# Shaping a minibinder for a Hymenobacter LexA family protein

Our target is a LexA family protein from Hymenobacter, possibly a single domain of it. The site combines a stretch of β-strand with neighbouring strands and loops, and the binder is a minibinder of 72 residues.

Target sequence: MDLNRLMLRHPDASFLARAVGESMTGAGIHDGDVLAVDRSMRAQNGDIVVACVEGEYTVKRLEKRPDSAALIAANPAYKPIVVRNADDLRIFGVVVAVLHPLVGEGRRGRELRIKN

Starting binder: GMKESVELRIEKKGNLLRAEIIYIVIVLGWRLFHSKVYIAKTKEEAKEKAKEYLEIYKENAEPLIEYLKELQ

Here is the predicted structure of the unmutated complex.
């Protein structure tokens, strides 16, 4: 997969990553989907983000709070990840699109993998 | 061809509205999905913000569609 061919809004700051797991199925992100991630965007409340928590990358919806933040799964089987010190939350980038194959489409497995 | 759909969901939360704008493109055997959750004071504000997000999502879709054509 050639990221330069994608002509994303910020191609030098954008990446494709594969979602692994089921924590975001309620937001339309399924295992094996391709995420277009923009690292140049400042994440806002309600964005789907790739974040690093305790050394692990994850895909979640960002909920900003006055003195904290939460990473919210779009799957009731998954508990929120609450970050009480906002400095401990590292946002890798904002998910600007999710590409989901409908049926019978192949996938190349060379992208960064992001655990749901 | 290409099919597009737009959905704006609005839910009252106290004196404010919680909105979710959803934009979907179905093209070349793929579904492109975008969503954003946000707070608005009125339905008019929720709709205006939705229009702003939709413009961004449409601009982002063009290069993704070109990428999908290459995969064919």
């Amino acid at each position: 997969m050639d990221l330069n061919r994608l002509m994303l809004r910020h191609p030098d700051a954008s990446f494709l990553a594969r979602a692994v797991g089921e924590s975001m199925t309620g937001a339309g992100i399924h295992d094996g989907d391709v995420l277009a991630v923009d690292r140049s965007m400042r994440a806002q409340n309600g964005d789907i983000v790739v974040a690093c928590v305790e050394g692990e990358y994850t895909v979640k919806r960002l909920e900003k709070r006055p003195d904290s933040a939460a990473l919210i799964a779009a799957n009731p089987a998954y508990k929120p990840i609450v970050v009480r010190n906002a400095d401990d939350l590292r946002i890798f980038g904002v998910v600007v699109a999710v590409l989901h194959p409908l049926v019978g489409e192949g996938r190349r497995g060379r992208e960064l993998r992001i655990k749901n | 061809g290409m099919k597009e759909s737009v959905e704006l969901r609005i839910e009252k939360k106290g004196n404010l509205l919680r909105a979710e704008i959803i934009y979907i493109v179905i093209v070349l055997g793929w579904r492109l999905f975008h969503s954003k959750v946000y707070i608005a004071k009125t339905k008019e504000e929720a709709k205006e913000k939705a229009k702003e997000y939709l413009e961004i999502y449409k601009e982002n879709a063009e290069p993704l569609i070109e990428y999908l054509k290459e995969l064919q």

The target's strand V96 to P101 runs through the site, with A27, G28 and the loop residues L8 and R9 nearby. At the start, the binder's third strand pairs with that strand through backbone hydrogen bonds, while its helix lies against the target's N-terminal region.

Nothing here is measured in a lab: the structures and the verdict on each edit are computer predictions. Each candidate makes one edit to the best design so far.

## The helix and the pairing strand

How would you rate E59Q, in the binder's helix, for predicted binding: helpful, harmful or neutral?

Result: Harmful, so the starting design stays. E59 forms a salt bridge with the target's R9. Glutamine has a similar shape but no charge, and with it the binder can no longer be placed reliably on the target. The charge may help steady this particular design, though one comparison cannot make that a general rule.

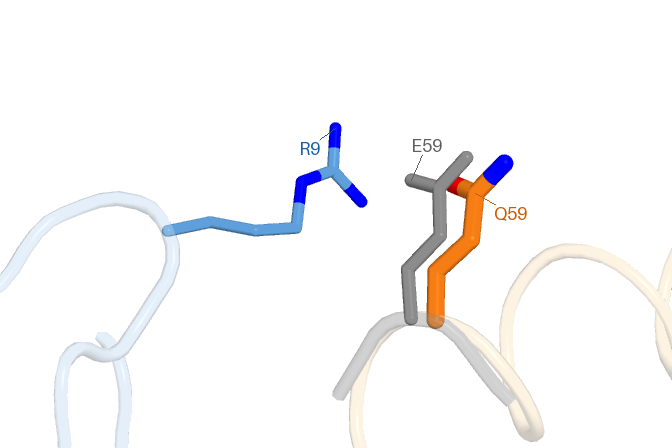
E59Q beside the target's R9, with the old side chain in gray, the new one in orange and the target residue in blue. These views use one predicted model apiece and draw its polar contacts as dashes; the text goes by what most predictions agree on, which may be fewer bonds.

Would you say W30Q, on the binder's third strand, hurts or helps predicted binding?

Result: It hurts, and we keep W30. The tryptophan rests against the target's L99, H100, P101 and R107, whereas glutamine yields no trustworthy model of the complex. A smaller, polar side chain probably cannot cover the surface that the broad indole ring does.

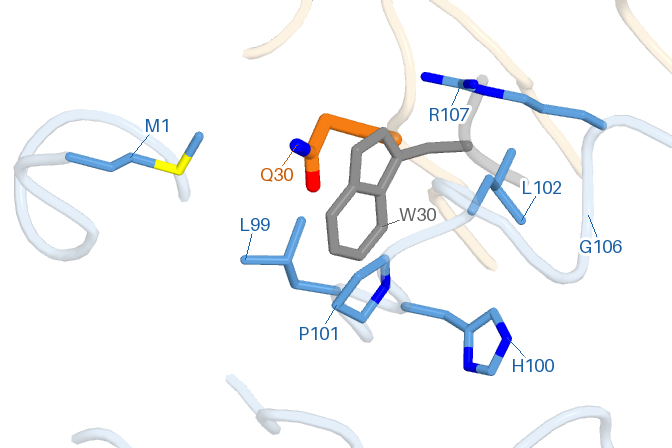
W30Q among target residues including L99, H100, P101 and R107.

Does Y67F, in the binder's helix, compromise predicted recognition of the target?

Result: No, recognition is about the same, and Y67 stays. Tyrosine lies against the target's M1 and L6; phenylalanine keeps those contacts and adds the target's L16. The hydroxyl group appears dispensable, and the added contact brings no clear benefit.

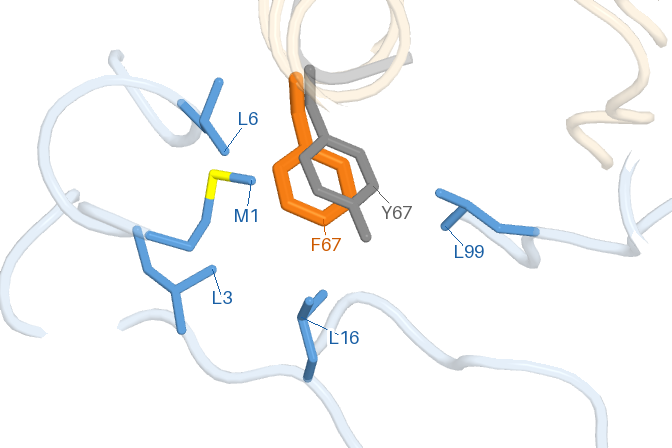
Y67F with the target's M1, L3, L6, L16 and L99.

Would F33R, on the binder's third strand, be expected to bind less well than the best design so far?

Result: No, it is predicted to bind far better, and we carry F33R forward. Phenylalanine sits against the target's A27, G28 and V98. Arginine gives up that packing in this model but keeps the backbone hydrogen bond to V98.

Elsewhere, the binder's W30, L32 and L64 gain contacts with the target's V34, L99 and A36, respectively. The binder's E20 and S35 lose their polar links to the target's R61, and its K36 leaves the target's G46. One reading is that a flexible, polar side chain lets the binder settle more closely onto the hydrophobic surface than a rigid ring allows.

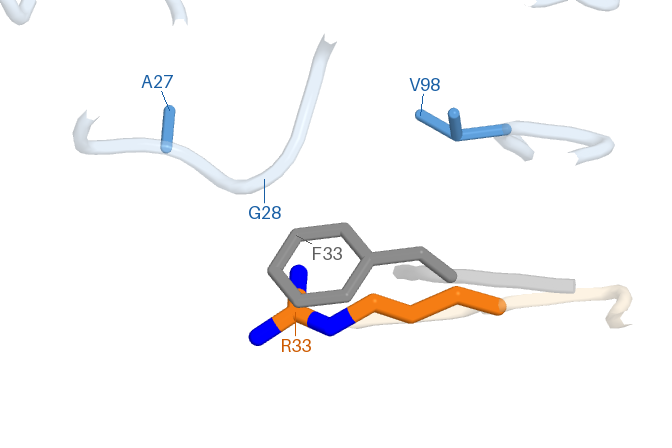
F33R next to the target's A27, G28 and V98.

Now rate R33Y, at the same binder position: does it help predicted binding, hurt it or leave it alone?

Result: It hurts greatly, so R33 stays. Tyrosine keeps the backbone bond to the target's V98 and touches its A27, but the binder's W30 and L64 lose the target's V34 and A36. Both aromatic residues at position 33 lack those contacts, which suggests that a ring here changes how the whole binder sits.

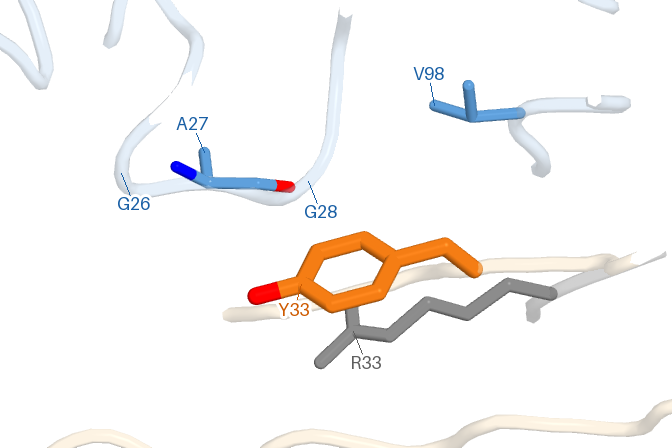
R33Y with the target's G26, A27, G28 and V98.

## The C-terminal end of the helix

Does E66L, in the binder's helix, hurt or help modelled binding?

Result: Neither, and we keep E66. Neither glutamate nor leucine holds a lasting contact with the target, so the added hydrophobic surface seems to have nothing to work on.

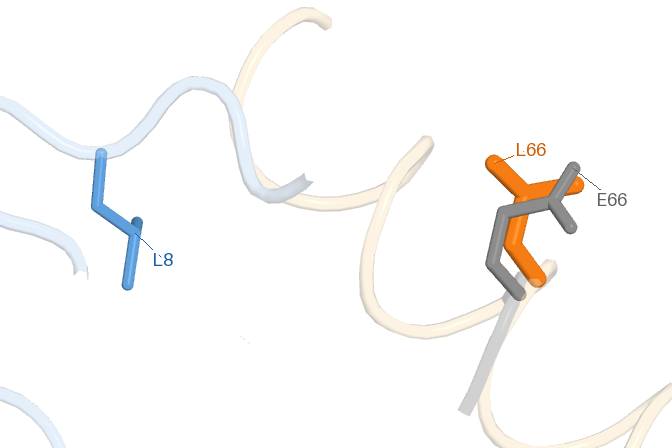
E66L shown with the target's L8.

Is E66M, at that same position, predicted to compromise recognition?

Result: No, recognition is essentially unaffected, and the edit is set aside. Methionine is longer and more flexible than leucine, yet it too finds no steady partner. The binder's L64 picks up a contact with the target's L99, to no evident advantage.

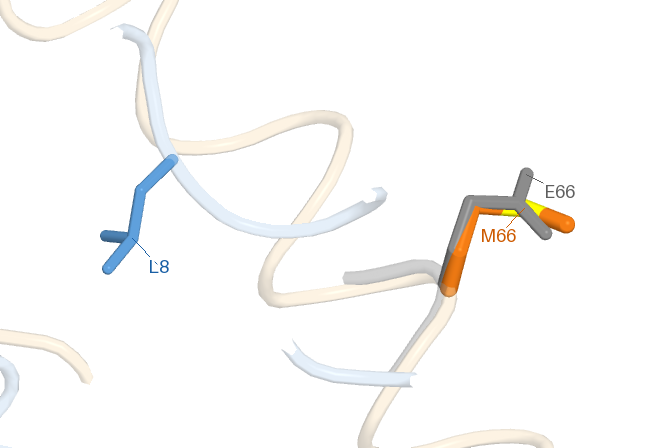
E66M shown with the target's L8.

Would E70M, a turn further along the binder's helix, be predicted to bind less well than the best design so far?

Result: No, about as well, so E70 remains. Neither side chain engages the target consistently, and the binder's L64 again gains the target's L99. Position 70, like 66, appears to lie outside the working interface.

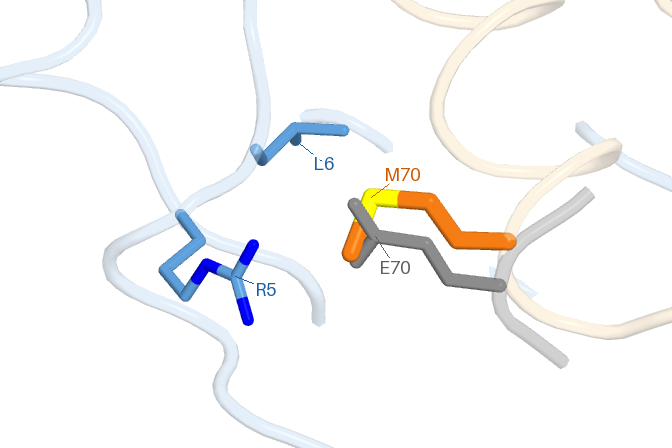
E70M with the target's R5 and L6.

How do you rate L71W, near the binder's C-terminus: good, bad or neutral for predicted binding?

Result: Bad, and L71 stays. Leucine only grazes the target's R107 and R108, while tryptophan presses against its L16, V34 and R108. Meanwhile, the binder's L64 loses the target's A36. The bulky ring may nudge the helix out of place, although the contacts do not settle the cause. Notice that touching more of the target need not improve a design.

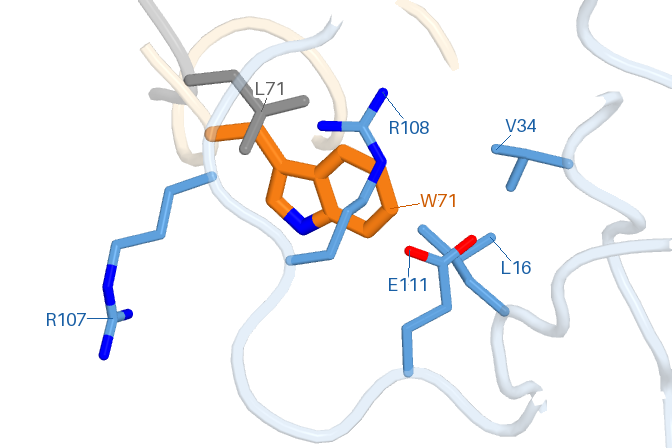
L71W among the target's L16, V34, R107, R108 and E111.

## Along the third strand

Would you expect R31Y, on the binder's pairing strand, to hurt or help binding?

Result: It is predicted to hurt severely, so we keep R31. Arginine makes a backbone hydrogen bond with the target's H100 and lies along H100 and L102. With tyrosine, the binder's placement becomes uncertain. Tyrosine could in principle make the same backbone bond, so arginine's flexibility or charge probably matters.

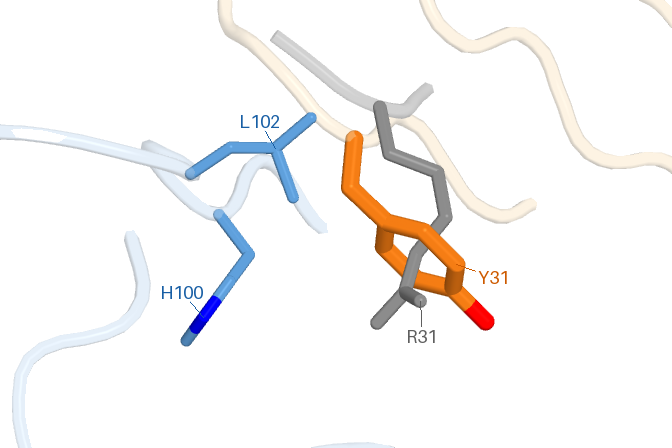
R31Y beside the target's H100 and L102.

Does H34L, further along the same binder strand, compromise modelled recognition?

Result: No, predicted recognition improves, and H34L joins F33R in the best design so far. Histidine and leucine both rest on the target's A97, and the only other change is that the binder's L64 loses the target's A36. The contacts alone do not explain the gain. Plausibly, a nonpolar leucine suits alanine's methyl group better than a polar imidazole does.

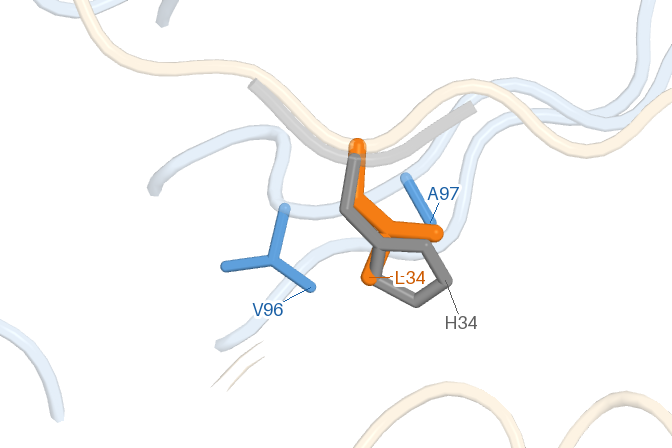
H34L beside the target's V96 and A97.

Would L32F, also on this strand, be expected to bind less well than the best design so far?

Result: Yes, far less well in the prediction, and L32 stays. Leucine nestles against the target's L99, but with phenylalanine no dependable arrangement of the complex emerges. Both side chains are hydrophobic, so the likely problem is size or shape.

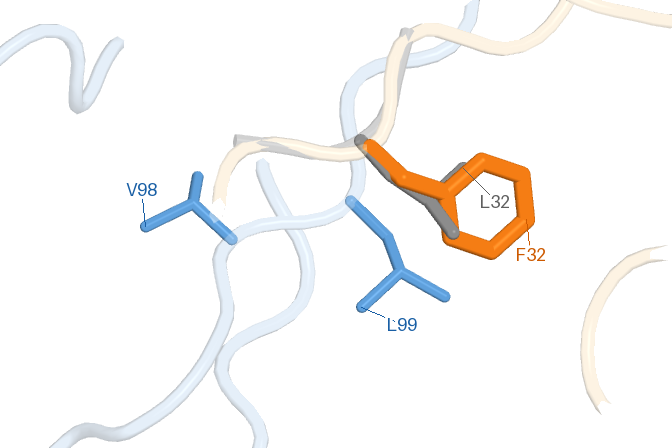
L32F with the target's V98 and L99.

What is your rating of the binder edit L34Y: helpful, harmful or neutral for computed binding?

Result: Very harmful, so we keep L34. Tyrosine still meets the target's A97, as leucine does, but the binder's W30 loses the target's V34 and its Y67 loses the target's L16. A large ring here may disturb both strand and helix. Leucine outperforms histidine and tyrosine alike, which points to a preference for a moderately sized aliphatic group.

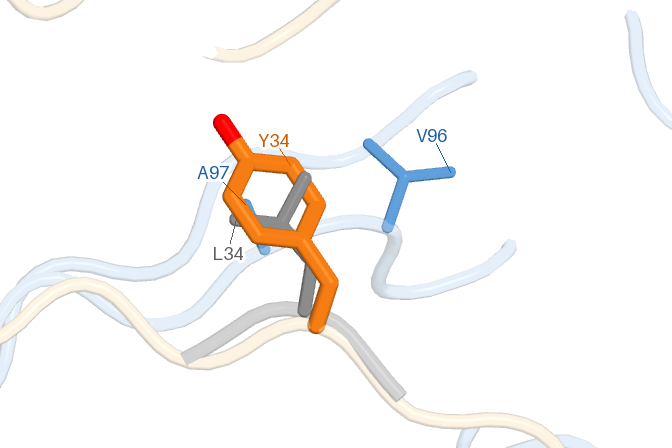
L34Y beside the target's V96 and A97.

Can you say whether the binder edit W30K hurts or helps predicted binding?

Result: It hurts badly, and W30 remains. In this design tryptophan spans the target's V34, L99, H100, P101 and E105. Lysine might seem a good partner for E105, yet it leaves the binder without a convincing position. Since glutamine also does worse here, a broad, largely nonpolar surface is probably what counts.

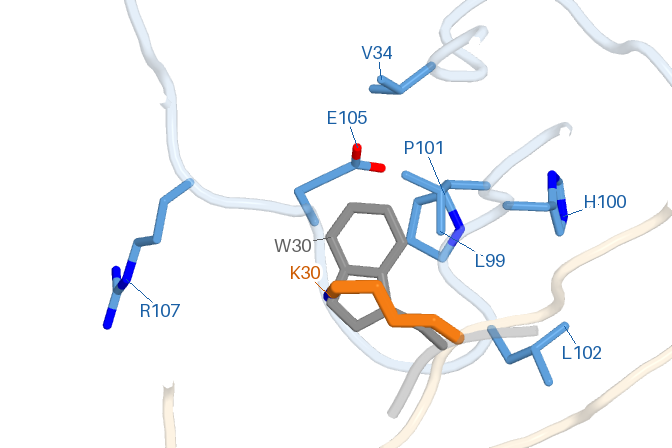
W30K among target residues including V34, L99, H100, P101 and E105.

## The middle of the helix

Does Y57H, in the binder's helix, compromise predicted recognition?

Result: No, it improves, and we carry Y57H forward with F33R and H34L. Neither tyrosine nor histidine has a stable contact with the target. Elsewhere, the binder's L34 gains the target's V96, its L64 regains the target's A36, and its R33 loses a contact it had by now made with the target's G28. The effect is presumably indirect, perhaps through how the helix sits against the binder's own strands.

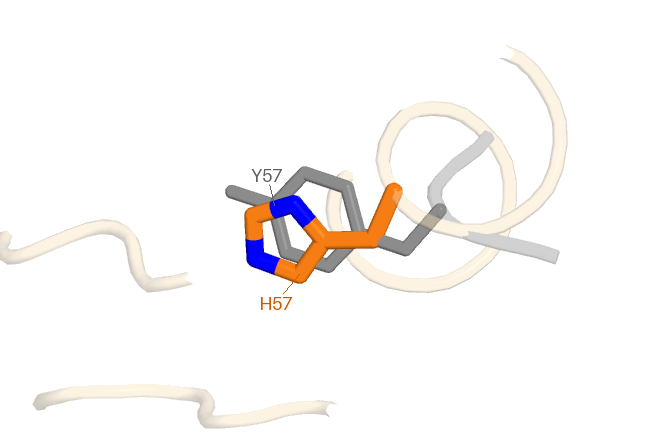
Y57H, with no target residue close enough to be drawn.

Would P63I, in the same helix, be predicted to bind less well than the best design so far?

Result: No, about as well, and P63 stays. Proline touches the target's L8, while isoleucine reaches its M7, L8 and R9. Replacing a helical proline and widening the contact both sound attractive, but here they yield no clear gain.

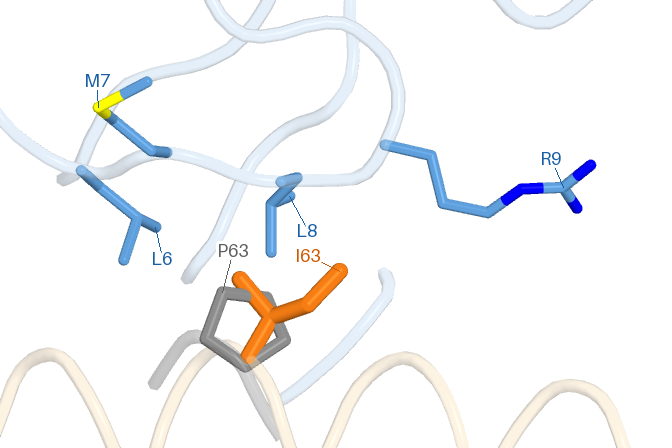
P63I with the target's L6, M7, L8 and R9.

How would you rate the binder edit E59N: does it help predicted binding, hurt it or make no difference?

Result: It makes little difference, and E59 is retained. Asparagine loses the salt bridge to the target's R9 and forms no steady contact in its place. Recall that E59Q, which also removes the charge, harms the starting design. The improved interface may depend less on this bridge, but both the substitution and the background differ, so we cannot be sure.

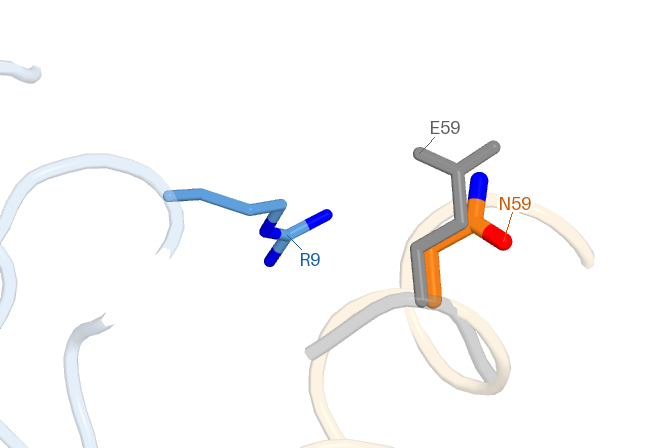
E59N beside the target's R9.

## The interface as a whole

The best design overall carries F33R, H34L and Y57H. It is predicted to bind far better than the start, and its interface is modelled with confidence.

Final binder: GMKESVELRIEKKGNLLRAEIIYIVIVLGWRLRLSKVYIAKTKEEAKEKAKEYLEIHKENAEPLIEYLKELQ

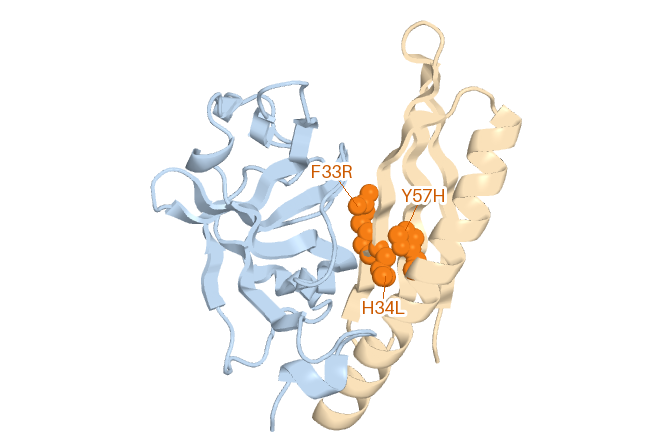
The whole final complex, with the target in pale blue, the binder in pale orange and the side chains that differ from the start as orange spheres.

So what does this target want? The predictions favor a binder strand whose backbone at G29, R31 and R33 pairs with the target's L102, H100 and V98. Along it, they favor a broad tryptophan at 30, covering the target's V34 and L99 to P101, and leucines at 32 and 34, the former against the target's L99 and the latter against its V96 and A97. At 31 and 33 they favor long, flexible arginines, with R33 also hydrogen bonding to the backbone of the target's A27.

The binder's helix completes the modelled interface: N60 meets the target's V96, P63 and L64 its L8, L64 also its A36, Y67 its L16 and L68 its L99. The binder's K36 reaches the target's Q44 and D47, and its E59 pairs with the target's R9, a bridge the final design appears able to spare. Binder positions 36, 60, 64 and 68 are untested, while 63 tolerates isoleucine and 67, in the starting design, phenylalanine.

The predictions argue against glutamine or lysine at binder position 30, against the aromatic rings tried at 31 through 34, and against tryptophan at 71. They give no reward for hydrophobic residues at 66 or 70. Above all, they favor side chains that fit along the paired strand over side chains that simply touch more of the target.